# Varying a nanobody against a Glaciimonas DUF1488 protein

The target was a DUF1488 domain-containing protein from an unclassified Glaciimonas, possibly one domain of it: MQVNELNTEITFDVPFDGGKVTCTVLSDALRHLTKIQTSKLTRDQLVSAFLENKPLIRAAAIKELELGVDEVVLTASSF

The starting binder was a 113-residue nanobody: DVQLVESGGGLVQPGGSLRLSCAASESIAGVKFMAWYRQGPGEQRELVAVILRDGIADYADSVKGRFTISRDNAKNMVYLLMSNLRPEDTAVYYCNREFEDPWGQGTQVTVSS

Co-folded model of the target and the binder:
């Protein structure tokens, strides 16, 4: 997984249909999954939120892929 | 307030199986996701399995292929079928709804010869 330079998103690979698909989760989705009340997560907080919630994040990405989208971008509303 | 009650834990030998149950006091049919967590001695609570409303499930890499989460909306039950258990699976297991408080008491699973 990769955090972008602005700490606004994480990209990650999901196994799907025998291959790997690169998906994105936005920082607002990661903040939604935590109970941290800041307006911004630090890089370390983004990484921790992702790792702690990885099964849920992958399940949400798989749900989008089953709908046939070419690019998965998970937002707070995805959860 | 929803209440979640975990049961089905116990002492089991390595390679064995257990089925955990989670009874919810309110309907889970509309709940976006249900989850199982575990916390081993001196460890942080770890998300081990999740199931979405539509039945899509995923697992921590450490339990993939050995654990299966399921939900029975008619009975307001969530299950965790654990097979090929190992000593490192020893933990208190908690069911949870959308990562919200409160948490239940959990059910102890001990894998030991």

The site was mostly helical, running along target residues Glu52 to Glu66 and taking in Leu33, Lys35, Ser77 and Phe79. It offered a hydrophobic patch at Pro55, Leu56 and Ala59, bordered by the positive charges of Lys54, Arg58 and Lys63.

All structures and binding changes here were computed, and none was checked by measurement. Numbering is sequential along each chain and follows no antibody scheme. Every swap was in the binder, and each variant was compared with the template, the best design up to that point.

## 1. Leu52Ile/Asp58Leu/Tyr59Phe/Phe99Leu

In CDR2, Leu52 rested on target Ala59 and Lys63, Asp58 formed a salt bridge with target Arg58, and the Tyr59 backbone hydrogen-bonded to that arginine. Phe99, in CDR3, lay against target Leu33, Asn53 and Leu56.

The prediction flagged a large affinity loss, and the variant could not be placed reliably on the target. Leucine cannot make a salt bridge, which offered one explanation, though any of the swaps could have contributed.

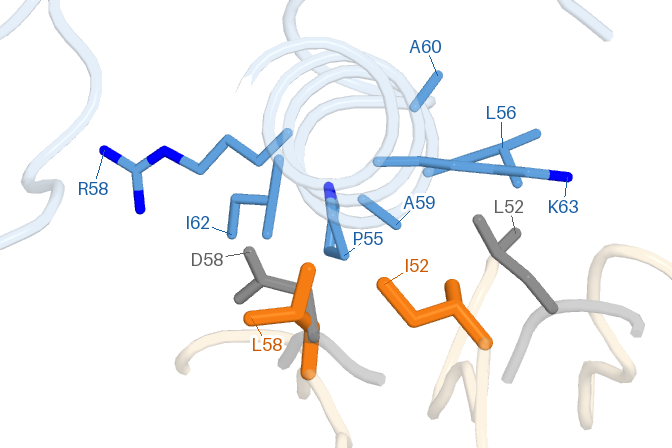
Asp58Leu and Leu52Ile near target Pro55, Arg58, Ala59 and Lys63, with old side chains gray, new ones orange and target residues blue. The close-ups each come from a single predicted structure, whose polar contacts are dashed; a bond that most other predictions lack is treated as absent in the text.

## 2. Leu52Asp/Glu100Asp

Leu52 covered target Ala59 and Lys63, while Glu100 in CDR3 had no lasting contact.

The pair was predicted to be strongly affinity-lowering, with no dependable pose. An acid beside a lysine can look attractive, but here it probably gave up nonpolar packing and paid to shed its water.

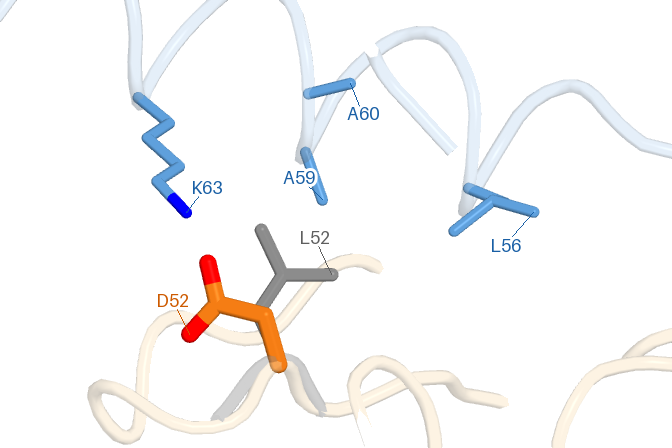
Leu52Asp near target Ala59 and Lys63, overlaid on the template's pose.

## 3. Val50Trp/Asp101Tyr

Val50 in CDR2 sat against target Pro55 and Leu56. Asp101 in CDR3 made no consistent contact.

In the model, this variant bound far less strongly than the template and found no clear position. An indole was probably too large for the space valine had filled.

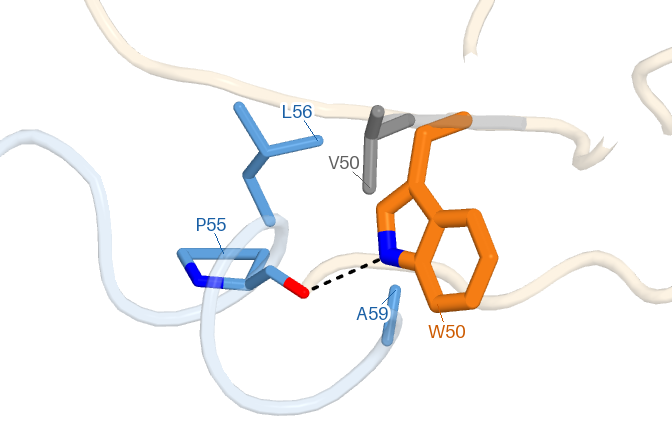
Val50Trp beside target Pro55, Leu56 and Ala59.

## 4. Leu52Asn/Asp54Phe/Tyr59Gly/Phe99Arg

Leu52 and Asp54 both met target Lys63, the aspartate through a salt bridge. Tyr59 held target Arg58 by its backbone, and Phe99 touched target Leu33, Asn53 and Leu56.

Predicted binding was much weaker, and the pose was uncertain. Lost packing, a more flexible backbone and added positive charge near a basic site were all possible causes.

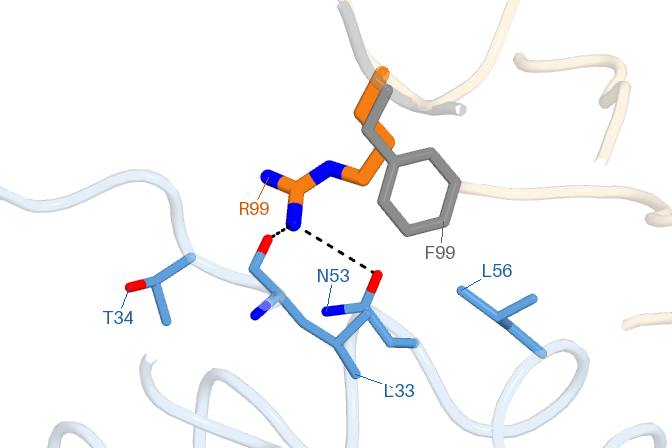
Phe99Arg near target Leu33, Asn53 and Leu56.

## 5. Leu52Tyr/Glu100Asp

Again Leu52, on target Ala59 and Lys63, was changed along with Glu100, which had no stable partner.

With these swaps, computed affinity fell steeply and no convincing complex emerged. The ring may have fitted poorly against the helix, although Glu100Asp, shared with variant 2, could not be cleared.

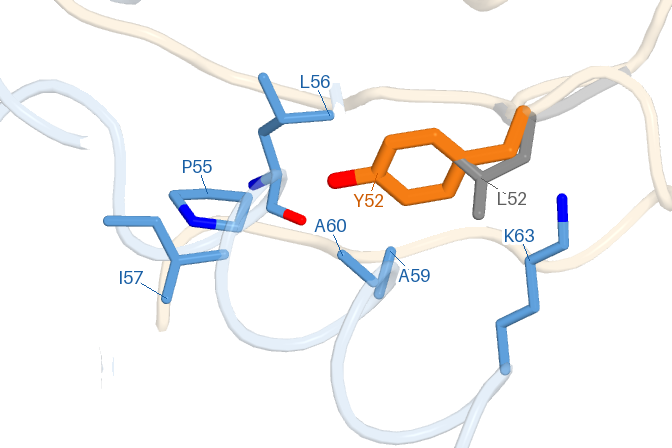
Leu52Tyr near target Leu56, Ala59 and Lys63, overlaid on the template's pose.

## 6. Leu52Tyr/Phe99Trp

This variant enlarged both Leu52, over target Ala59 and Lys63, and Phe99, over target Leu33, Asn53 and Leu56.

The predicted effect was very unfavorable, leaving the binding mode unresolved. Tyr52 had now fared badly without Glu100Asp, which strengthened the suspicion that this position lacked room for a ring.

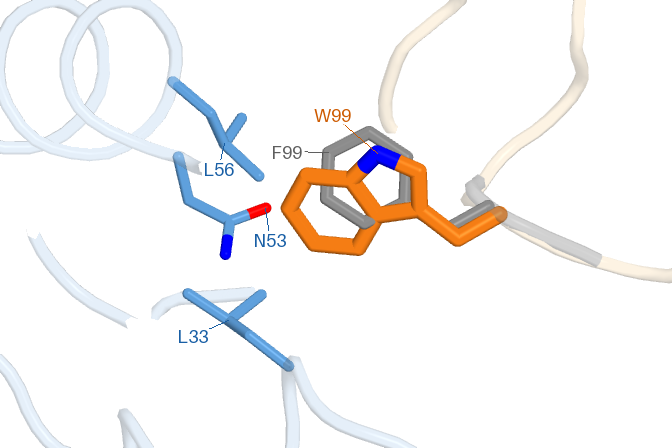
Phe99Trp near target Leu33, Asn53 and Leu56, overlaid on the template's pose.

## 7. Lys32Arg/Phe33Tyr/Val50Asn/Tyr59Asp

In CDR1, Lys32 leaned on target Phe79 and hydrogen-bonded to its backbone, while Phe33 touched target Leu56. Val50 met target Pro55 and Leu56, and the Tyr59 backbone bonded to target Arg58.

The calculation pointed to a severe affinity loss and gave no trustworthy pose. Asn50 and Tyr33 both brought polar groups toward the hydrophobic patch, perhaps without partners to satisfy them.

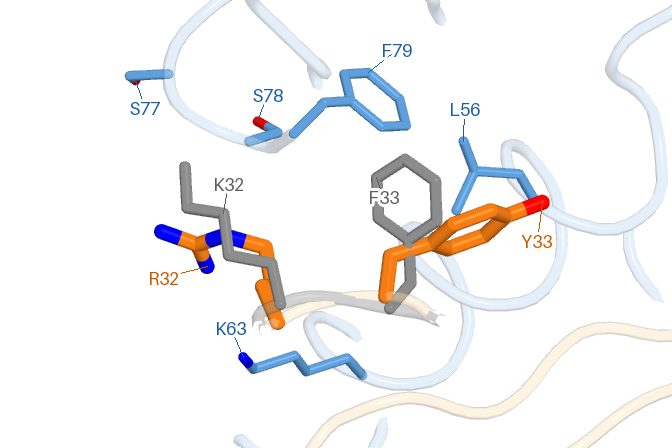
Lys32Arg and Phe33Tyr near target Leu56, Ser77 and Phe79, overlaid on the template's pose.

## 8. Phe33Asn/Phe99Tyr

Both phenylalanines touched target Leu56, and Phe99 also reached target Leu33 and Asn53.

The variant was predicted to lower affinity sharply and did not dock convincingly. Asparagine at 33 probably left the target leucine poorly covered; the role of the new hydroxyl at 99 was unclear.

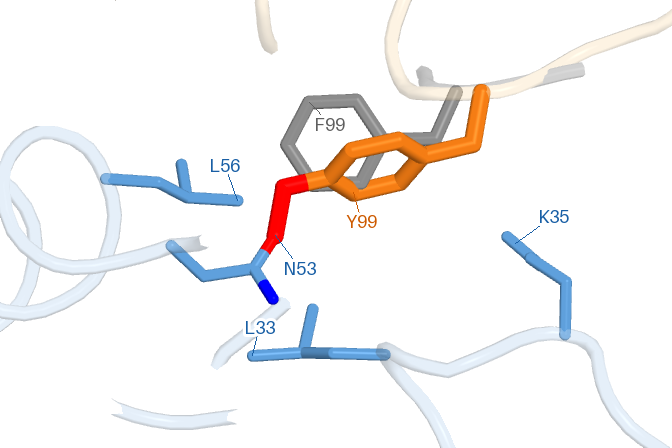
Phe99Tyr near target Leu33, Lys35, Asn53 and Leu56.

## 9. Phe33Ile/Tyr59Met

Phe33 rested on target Leu56, and Tyr59 reached target Arg58 through its main chain.

This variant was expected to bind far less strongly than the template, with no settled pose. Isoleucine kept position 33 greasy, so the ring's size or flat shape may have mattered, unless Met59 was responsible.

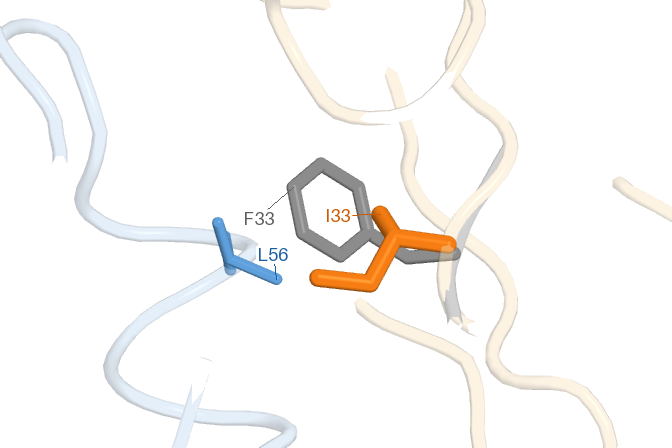
Phe33Ile beside target Leu56, overlaid on the template's pose.

## 10. Lys32Leu/Asp54Gln/Ile56His/Asp58Tyr

Lys32 bonded to the backbone of target Phe79. Asp54 and Asp58 paired with target Lys63 and Arg58 respectively, and between them Ile56 lay on target Ala59, Ile62 and Lys63.

Modelled binding was much weaker, and no reliable placement was found. Removing a hydrogen-bond donor and two salt bridges together plausibly cost too much.

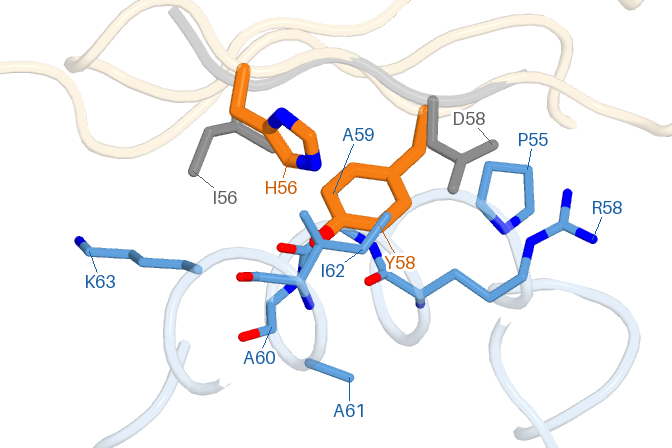
Asp58Tyr and Ile56His near target Arg58, Ala59, Ile62 and Lys63, overlaid on the template's pose.

## 11. Phe33Trp/Asp101Tyr

Phe33 covered target Leu56, while Asp101 had no regular partner on the target.

Predicted affinity climbed, and this variant became the template. Trp33 stayed on target Leu56, and Tyr101 made no persistent contact. Elsewhere, Lys32 gained a hydrogen bond to the backbone of target Ser77, and Ile56 reached target Glu66. The binder may have settled slightly differently, but neither swap could be credited alone.

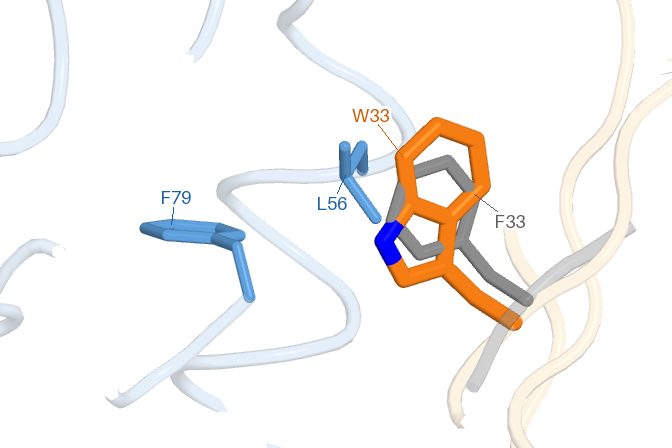
Phe33Trp near target Leu56 and Phe79.

## 12. Asp54Gly/Tyr59Phe

In the new template, Asp54 only grazed target Lys63, and the Tyr59 backbone still bonded to target Arg58.

The computed effect was strongly unfavorable, with no credible pose. The contacts did not explain this, since one was marginal and the other needed no side chain. An altered CDR2 conformation was one possibility.

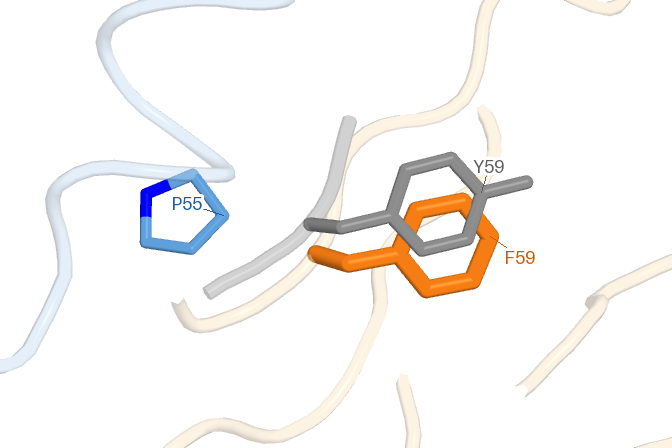
Tyr59Phe near target Pro55.

## 13. Val31Thr/Trp33Phe/Tyr59Gln/Phe99Asn

Val31 in CDR1 had no lasting contact, Trp33 touched target Leu56, and Tyr59 kept its backbone bond to target Arg58. Phe99 by now lay against target Lys35.

The prediction flagged an affinity gain, making this the template, with Tyr101 retained. Asn99 stayed against target Lys35 and added hydrogen bonds to target Asn53 and the backbone of target Leu33. The restored Phe33 touched target Leu56 and Phe79, and Gln59 kept the backbone bond. Thr31 remained uninvolved, and Ile56 lost touch with target Glu66.

The amide at 99 was the most visible explanation, since it could donate and accept hydrogen bonds at short range, but its contribution was not isolated.

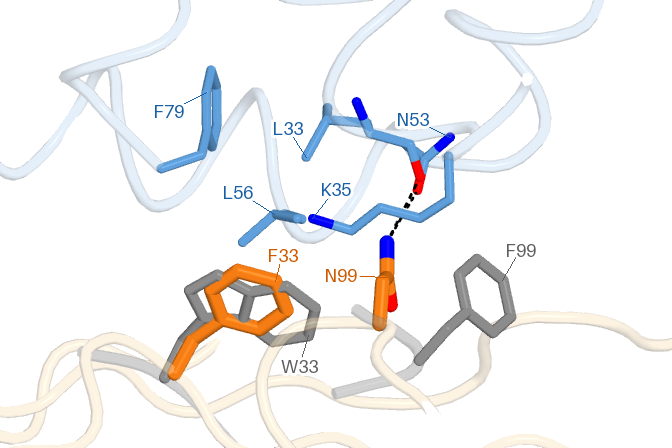
Phe99Asn and Trp33Phe near target Leu33, Lys35, Asn53, Leu56 and Phe79.

## 14. Ala57Thr/Tyr101Asp

Neither Ala57 in CDR2 nor Tyr101 touched the target consistently.

The variant was predicted to be affinity-lowering. The new residues also stayed clear of the target, yet Asn99 lost its hydrogen bond to target Asn53, while Ile56 regained target Glu66. Position 101 may have acted indirectly by shaping CDR3.

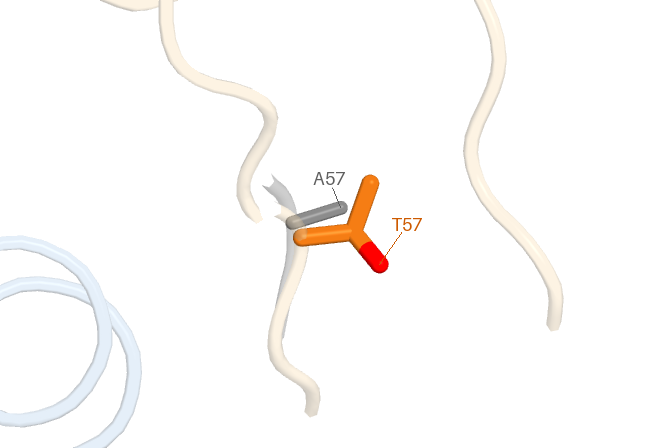
Ala57Thr, with no target residue close enough to be drawn.

## 15. Asp54Ser/Ile56Asn

Asp54 rested against target Lys63, and Ile56 against target Ala59 and Lys63.

The variant was modelled to bind about as strongly as the template, which was kept. Both new residues touched target Lys63, and Asn56 traded packing on target Ala59 for a hydrogen bond to target Glu66. Phe33 picked up target Leu33, while Lys32 lost its bond to target Ser77. These changes apparently balanced, and the charge at 54 seemed dispensable here.

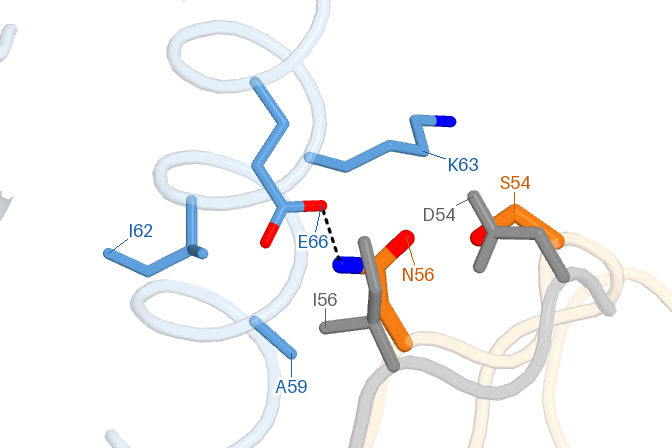
Ile56Asn and Asp54Ser near target Ala59, Lys63 and Glu66.

## 16. Lys32Arg/Phe33Thr/Asp58Lys/Glu98Lys

Lys32 bonded to the backbones of target Ser77 and Phe79, and Phe33 covered target Leu56 and Phe79. Asp58 paired with target Arg58, while Glu98 in CDR3 just brushed target Lys35.

Predicted binding was far weaker, and the complex was poorly defined. Two acids had become lysines beside positive target residues, so repulsion probably compounded the loss of the ring at 33.

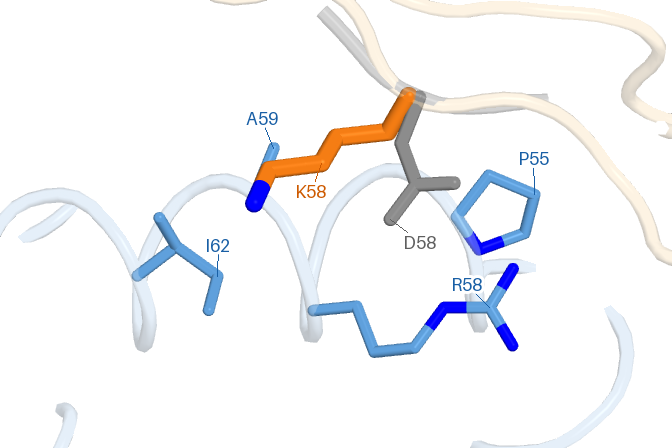
Asp58Lys near target Pro55, Arg58 and Ala59, overlaid on the template's pose.

## 17. Ile56Asn/Tyr101Asp

Ile56 lay on target Ala59 and Lys63, and Tyr101 had no steady partner.

With this pair, computed affinity dropped a long way. Asn56 again touched target Lys63 and bonded to target Glu66, and Asp101 made no stable contact. Two hydrogen bonds disappeared: Lys32 to target Ser77, as in variant 15, and Asn99 to target Asn53, as in variant 14. Each swap thus seemed to carry its own indirect cost, supporting the idea that Tyr101 helped position Asn99.

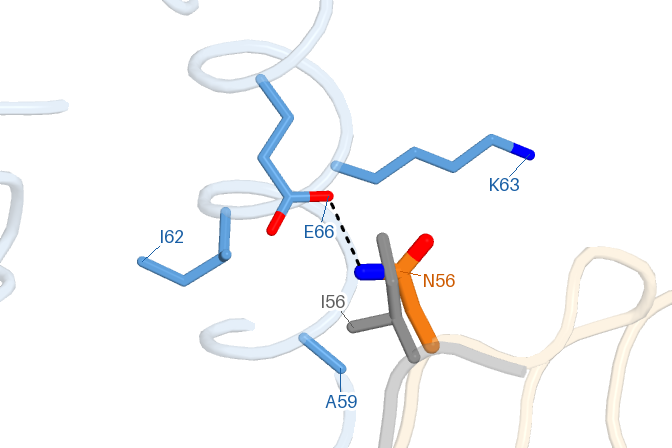
Ile56Asn near target Ala59, Lys63 and Glu66.

## 18. Leu52Glu/Ile56Thr/Asp58Asn/Asn99Ser

Leu52 and Ile56 shared target Ala59 and Lys63, and Asp58 paired with target Arg58. Asn99 bonded to target Asn53 and the backbone of target Leu33.

The predicted effect was heavily unfavorable, and no firm pose remained. The swaps reduced nonpolar surface, neutralized a salt-bridge partner and shortened a hydrogen-bonding side chain, any of which could have hurt.

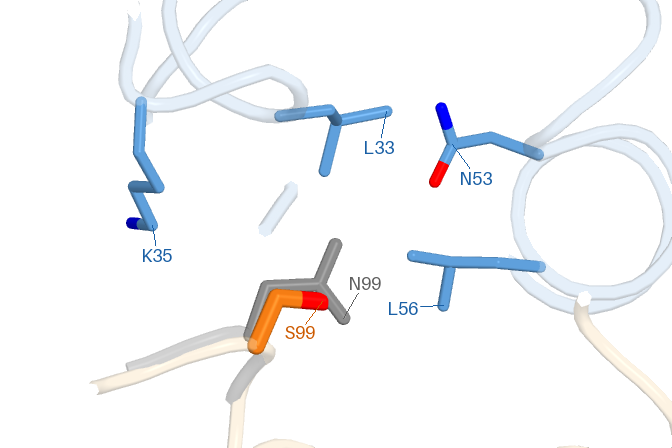
Asn99Ser near target Leu33, Lys35 and Asn53, overlaid on the template's pose.

## The resulting design

Variant 13 was the best overall: DVQLVESGGGLVQPGGSLRLSCAASESIAGTKFMAWYRQGPGEQRELVAVILRDGIADQADSVKGRFTISRDNAKNMVYLLMSNLRPEDTAVYYCNRENEYPWGQGTQVTVSS

It differed from the start by Val31Thr/Tyr59Gln/Phe99Asn/Asp101Tyr and was predicted to bind far better, with a confidently modelled interface.

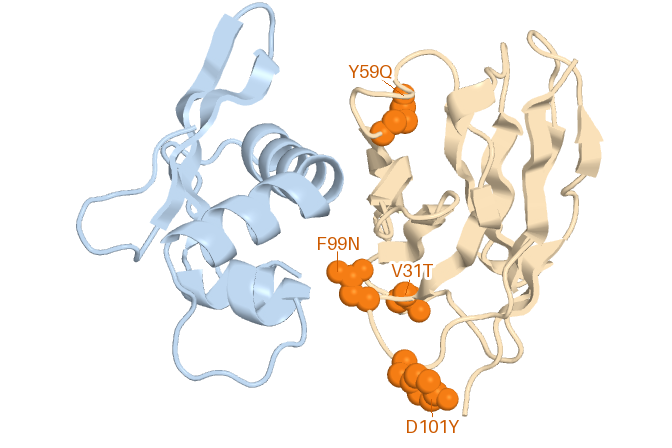
The whole final complex, with the target pale blue, the binder pale orange and side chains that differ from the start as orange spheres.

## What this target wants from a binder

The predictions favored a close-fitting nonpolar core over target Pro55, Leu56 and Ala59, made of binder Phe33, Val50, Leu52 and Ile56, supported by framework Leu47. Position 33 accepted phenylalanine or tryptophan. Every variant altering Val50 or Leu52 fared much worse, though swaps always came in groups, so these preferences remain inferences.

Around that core, the models favored acids facing the target's positive charges: binder Asp58 against target Arg58, and framework Asp61, never varied, against target Lys54 and Arg58. Binder Lys32 anchored the backbone of target Ser77 and Phe79, and binder Asn99 bridged target Leu33 and Asn53. Binder position 59 bonded through its backbone, yet only tyrosine and glutamine appeared there in well-placed designs. Tyrosine was preferred at binder position 101 despite making no steady contact.

The predictions argued against bulky or polar residues at binder positions 50 and 52, small ones at 33, removing the acid at 58, and adding positive charge opposite the target's lysines and arginine.